Engineer: The site on tubulin-specific chaperone A from Panagrolaimidae is a helical surface where greasy side chains lie among charged ones. A binder has to cover the former without burying the latter unpaired. Ours is a 72-residue minibinder.

Target sequence: MADAKLLKDLQIKTNILKRLVKEHSSYIKEAEKEAEKIAKLKEDPATDEYVLKKLVEAQQETKGMVPIVAQKAHAACKELKAFLDANQEYLSDEAAADAKEAISTGNAIPLFY

Starting binder: SLLRRLGVTREQVREIAEVARELRAAKGRTTPLEELLRRDIYEAVANSLIEMGMDGLSMAQTYALAEIVRHQ

Here is the predicted structure of the unmutated complex.
Amino acid sequence: MADAKLLKDLQIKTNILKRLVKEHSSYIKEAEKEAEKIAKLKEDPATDEYVLKKLVEAQQETKGMVPIVAQKAHAACKELKAFLDANQEYLSDEAAADAKEAISTGNAIPLFY
Amino acid sequence: SLLRRLGVTREQVREIAEVARELRAAKGRTTPLEELLRRDIYEAVANSLIEMGMDGLSMAQTYALAEIVRHQ
């Protein structure tokens, strides 16, 4: 039988991982939107070249966040899995199910360049 | 106010700011790049919100809160 503190800590670690997975997707989507805007501005002869340069720099920063958040998501997976392993005798399969699913999702994020 | 638009009380800001001050102290013997410190403070704020049961803020709202905290 799991106590309330254990279940709260499990939920906190699970929610941290879910946030990182969501942010990973958000940075990818933002980089795609920035690429579309850059492409449109390159085709527009009225485009200020300084404005275009700054947007390209912003997209590079956004793209740089993708591997950083991916690494953080994998680290959060390891921490959550260690928590589950250390507490397995106190956690039912039902109580651990959401965390296990989040780990599966986070581990699927690519870490390679 | 900005805090009211974010749905965050002054007490919650103080709790989050303490985490950010601890992070600054851990890094405090060097002058980190402002970009790196901003990323680290964002993460501390985001995790603190989850620990407090406040998971309704968007990424943009969390970033805005992180900027408030960073300047305290």

Where do the two meet?

Analyst: All structures and outcomes here are model predictions, and experiments might show something different. The binder mainly uses its third helix. Its I50 rests against target I12, N15, I16 and R19, with binder A46, N47 and E51 around that patch. Binder R39, Y42 and E43 meet target M65, E23 and K72, respectively. From the fourth helix, M59 touches target E23 and Y27.

Engineer: The first round is A46Q/E51F. Is that a gain or a loss for binding?

Analyst: A predicted loss. In the starting design, our incumbent, binder A46 lies against target R19 and E51 against target I12. The variant has no reliable placement, so its contacts are unknown. Glutamine may crowd R19, but either change could be responsible.

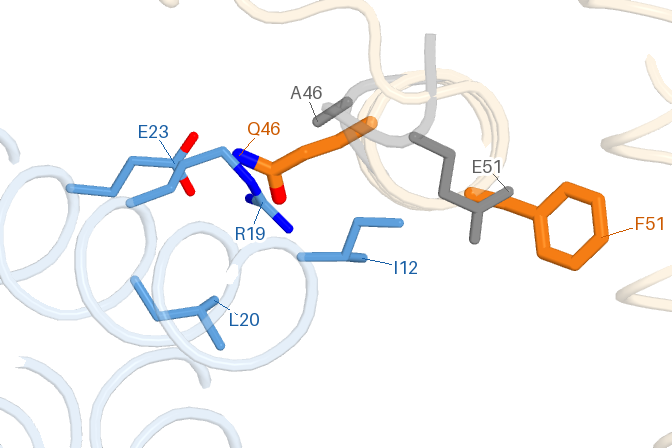
A46Q/E51F laid onto the earlier pose near target I12, R19, L20 and E23, with old side chains gray, new ones orange and target residues blue. Here and below, any dashes link polar atoms that lie close in one sampled model; the text goes by what most predictions agree on, which may be fewer bonds.

Engineer: Is E35L/R39K/E51P neutral for binding?

Analyst: No, it's predicted to be detrimental, and the docking becomes uncertain. Binder E35 is a loop residue with no steady contact, while R39 leans on target M65. Lysine keeps the charge but loses arginine's flat end. Proline at 51 lacks a backbone hydrogen-bond donor and could distort the third helix, though it isn't tested alone.

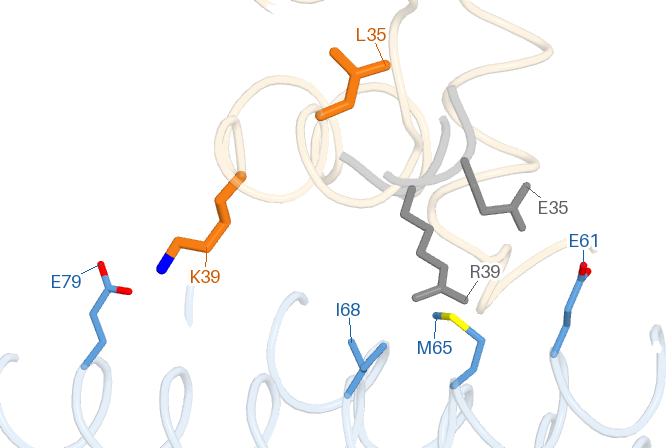
R39K and E35L laid onto the earlier pose, with target E61, M65, I68 and E79.

Engineer: Give me a call on I50H: keep, cut or indifferent?

Analyst: Cut; modelled binding worsens. The binder's isoleucine nestles among target I12, N15, I16 and R19, and with histidine no dependable complex emerges. I infer that a flat, polar ring is a poor substitute for a branched hydrocarbon beside the target's isoleucines.

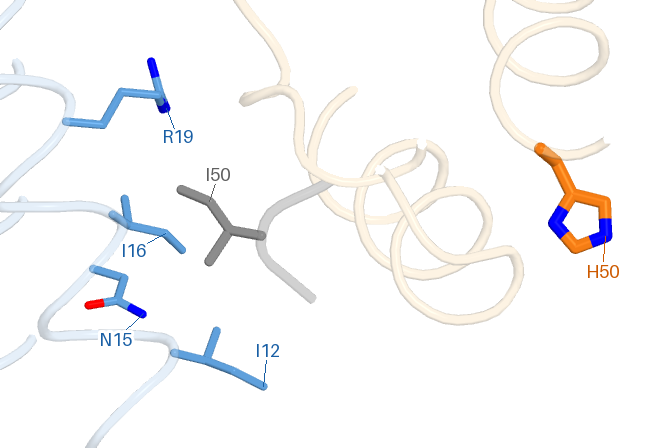
I50H laid onto the earlier pose, with target I12, N15, I16 and R19.

Engineer: Is binding lower or higher after A46L?

Analyst: Lower, by prediction. Alanine puts just a methyl group against target R19, and the leucine variant finds no convincing fit. This change comes alone, so it supports the idea that binder position 46 has little room, even for a hydrophobic group.

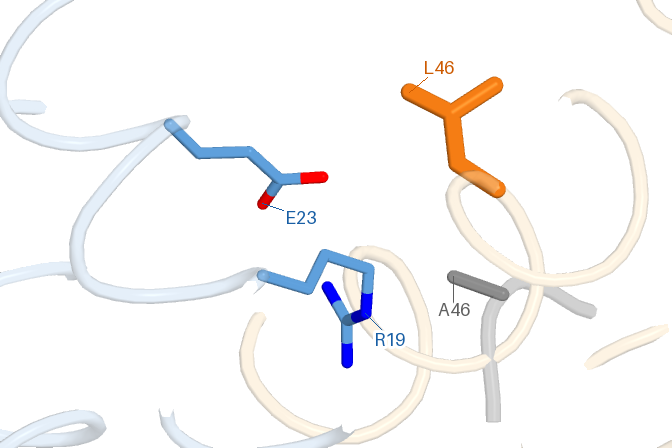
A46L laid onto the earlier pose, with target R19 and E23.

Engineer: Does E43R/I50T/E51I gain affinity?

Analyst: No, it reduces expected affinity and leaves the binder's position unresolved. E43R puts a positive charge where the binder meets target K72. I50T makes the contact with target I12 and I16 smaller and more polar, while E51I removes a charge beside I12. The first two look unfavorable, but their effects can't be separated.

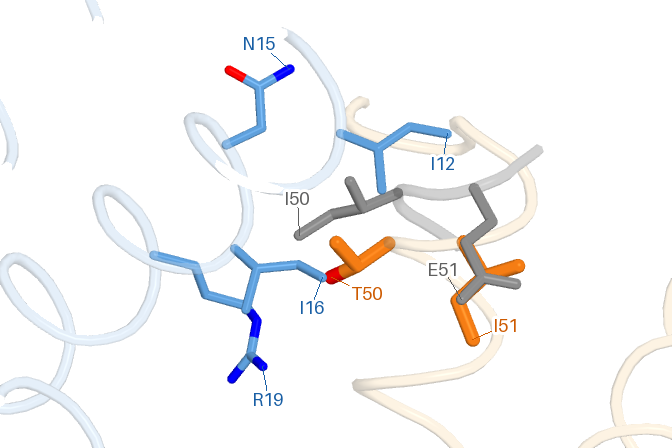
I50T and E51I laid onto the earlier pose, with target I12, N15, I16 and R19.

Engineer: Y42F/E43G/E51P: gain or loss?

Analyst: A loss in the model, with no trustworthy arrangement. Binder Y42 packs against target E23 and hydrogen-bonds to it, and phenylalanine lacks the hydroxyl. Glycine removes the side chain touching target K72. Both glycine and proline also tend to destabilize helices, so the hydroxyl's own worth stays unclear.

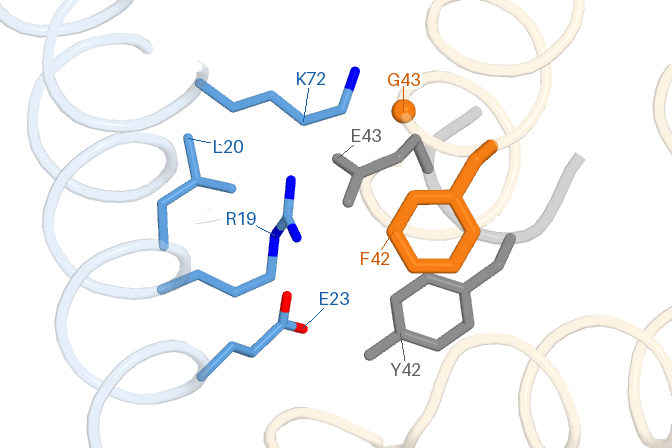
Y42F and E43G laid onto the earlier pose, with target R19, L20, E23 and K72.

Engineer: Is A46S a neutral change?

Analyst: Yes, predicted binding is about the same. Where alanine packs against target R19, serine hydrogen-bonds to it. The binder shifts, and its L33 now touches target E61. Serine is probably small enough to fit, but a new hydrogen bond need not pay, since it replaces bonds to water. The incumbent keeps alanine.

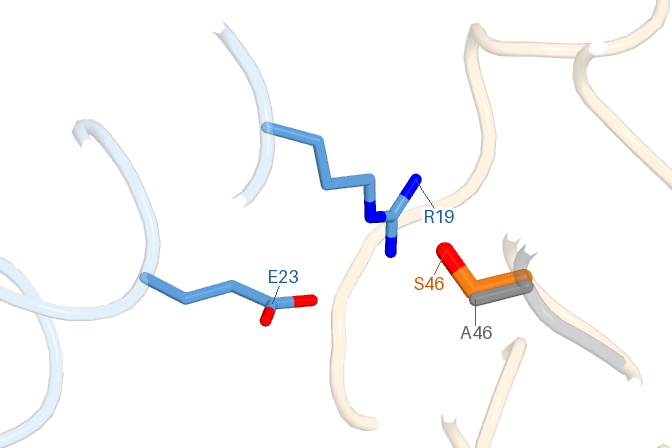
A46S with target R19 and E23.

Engineer: Keep, cut or indifferent on E43Q?

Analyst: Cut; computed binding worsens. Binder E43 lies against target K72, whereas the glutamine version can't be placed with confidence. The two side chains are nearly the same size, which suggests that the negative charge matters beside this lysine.

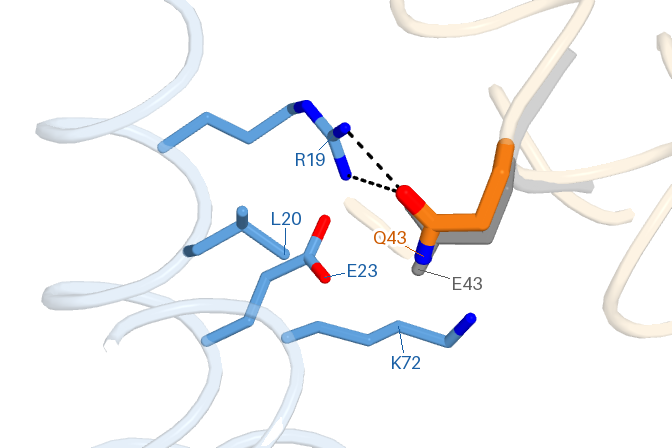
E43Q with target R19, L20, E23 and K72.

Engineer: Lower or higher after R39W/I50V/E51D?

Analyst: Predicted lower, with no clear binding mode. Tryptophan brings a bulky ring to the binder's contact with target M65. Valine and aspartate each remove a carbon from side chains touching target I12. Crowding at one end or looser packing at the other could explain it.

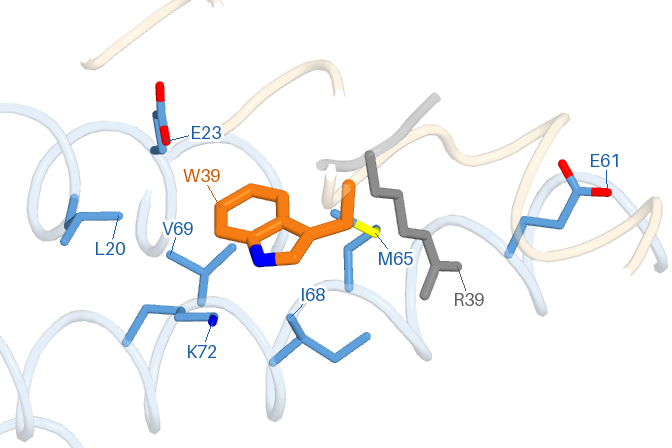
R39W with target L20, E23, E61, M65, I68, V69 and K72.

Engineer: Is Y42M/E51R a gain in affinity?

Analyst: No, modelled affinity falls, and the new contacts can't be trusted. Methionine gives up both the ring and the hydroxyl that binder Y42 offers target E23. Arginine reverses the charge beside target I12. Neither is isolated.

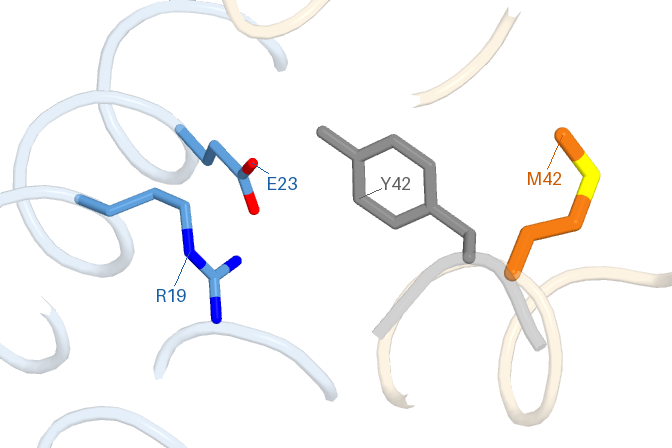
Y42M laid onto the earlier pose, with target R19 and E23.

Engineer: Is E51Q by itself a gain or a loss?

Analyst: A predicted loss, and the binder no longer settles into a definite position. Its E51 packs on target I12, which glutamine should also manage, so that contact doesn't explain the result. It does mean the earlier combinations may owe some of their losses to position 51.

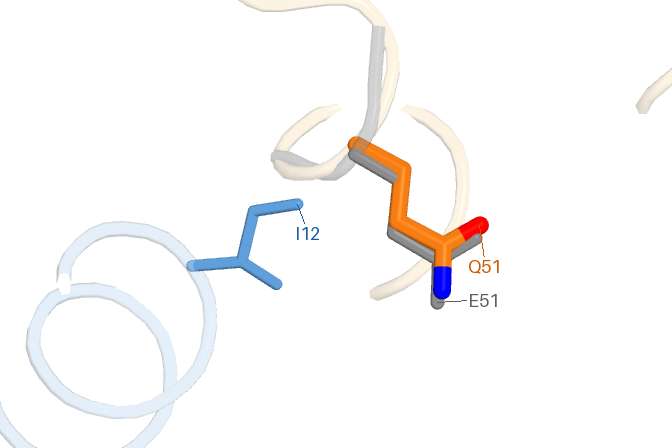
E51Q laid onto the earlier pose, with target I12.

Engineer: Is R39T/I50L neutral?

Analyst: No, it's expected to be detrimental, and the complex is poorly defined. Threonine may be too short to reach target M65. Leucine is as greasy as isoleucine but branches differently, so it might fit less well against target I12 and I16. Either could be the cause. The starting design remains the incumbent.

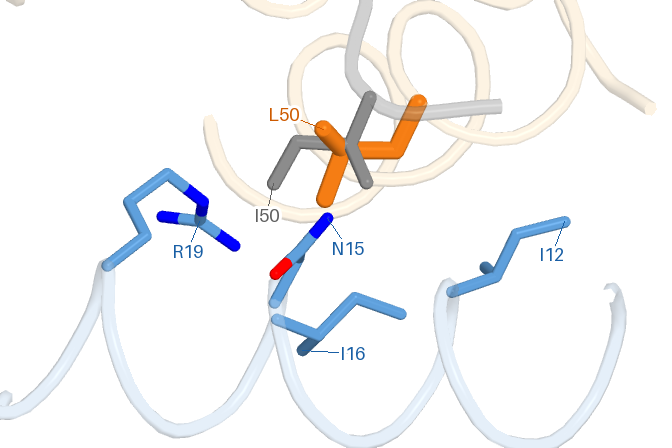
I50L with target I12, N15, I16 and R19.

Engineer: What's your call on G53D?

Analyst: Keep; predicted binding improves, and this becomes the incumbent. Binder position 53 is in the loop after the third helix, and neither residue makes steady contact with the target. The pose shifts. Aspartate might restrict a flexible loop, but the contacts offer no explanation.

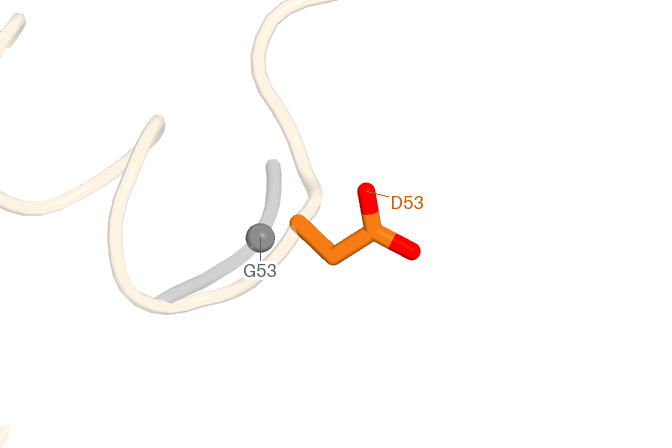
G53D, with no target residue close enough to be drawn.

Engineer: With D53 in place, is binding lower or higher after E51Y?

Analyst: Far lower, in the prediction. Binder E51 is the side chain beside target I12, and although a ring could in principle cover an isoleucine, this variant yields no credible docking. The contacts don't say why. The incumbent keeps E51.

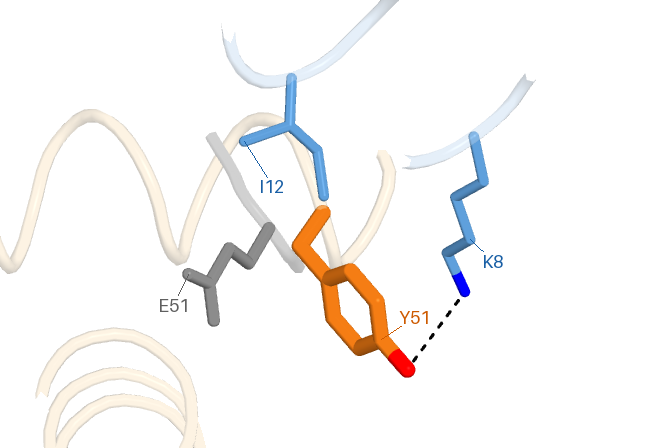
E51Y with target K8 and I12.

Engineer: Does R10E/V19T/R29E gain affinity?

Analyst: Yes, computed affinity improves, and all three changes enter the incumbent. Binder positions 10 and 19, in the second helix, have no steady target contact before or after. In the previous incumbent, binder loop residue R29 forms salt bridges with target E30 and E61 and touches target A58. E29 gives those up, the binder shifts, and its E51 loses its packing on target I12. Lost contacts don't account for a gain, and no single change can take credit. Evidently those salt bridges are dispensable in this combination.

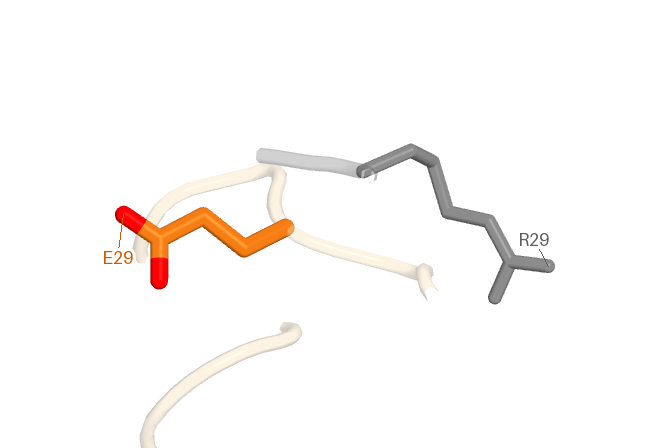
R29E, with the old binder laid onto the new pose and no target residue close enough to be drawn.

Engineer: On that incumbent, is E18R/E51Y a gain or a loss?

Analyst: A predicted gain, and both changes are kept. Binder position 18, in the second helix, makes no steady contact either way. E51 only grazes target K8 and I12, whereas Y51 packs against I12. Binder E43 also gains a salt bridge with target R19. So the tyrosine that fares so badly in round fourteen is now part of an improvement. Perhaps the shifted pose accommodates the ring, or perhaps E18R helps; this round can't distinguish them.

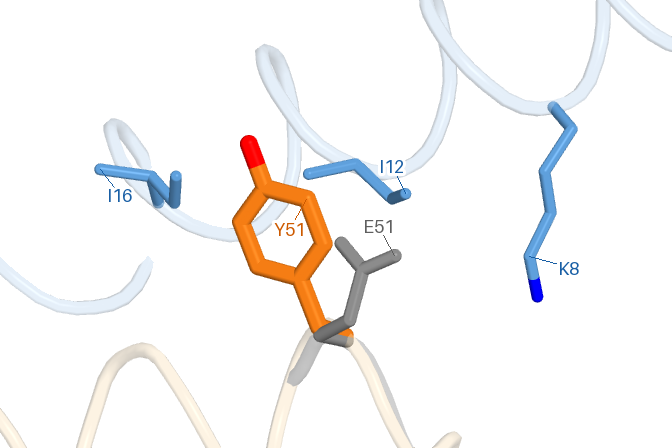
E51Y with target K8, I12 and I16.

Engineer: Which design is best overall?

Analyst: This last one, carrying R10E/E18R/V19T/R29E/E51Y/G53D. It is predicted to bind far better than the start, with a confidently modelled interface.

Final binder: SLLRRLGVTEEQVREIARTARELRAAKGETTPLEELLRRDIYEAVANSLIYMDMDGLSMAQTYALAEIVRHQ

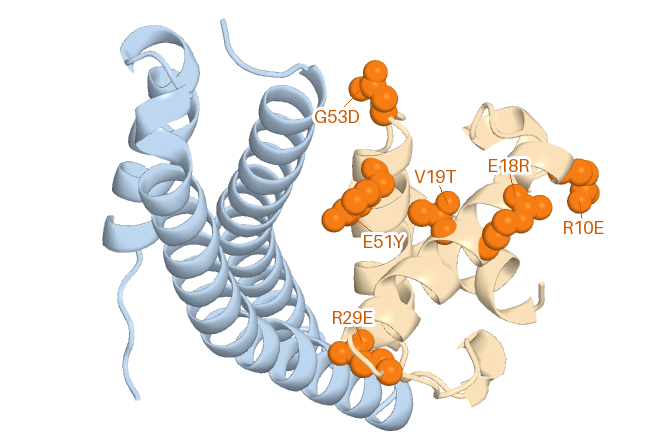
The whole final complex, with the target pale blue, the binder pale orange and side chains that differ from the start as orange spheres.

Engineer: So what does this target want from a binder?

Analyst: The predictions favor preserving the third helix's contact face. That means isoleucine at binder 50 against target I12, N15, I16 and R19, a small residue at 46 against R19, and a negative charge at 43, which in the final design pairs with target R19 and K72.

They also favor retaining binder R39 on target M65 and Y42 hydrogen-bonded to target E23, though those are only changed in combinations. Binder N47 packs on target I16 and hydrogen-bonds to R19. In the fourth helix, M59 covers target E23, S26 and Y27, and Y63 hydrogen-bonds to Y27. Those three positions are never varied.

The predictions argue against bulk at 46, histidine at 50 and removing the charge at 43. Tyrosine at 51 is favored over target I12 only alongside the other final changes. Positions away from the contact face deserve attention too, since every predicted improvement includes a change at one.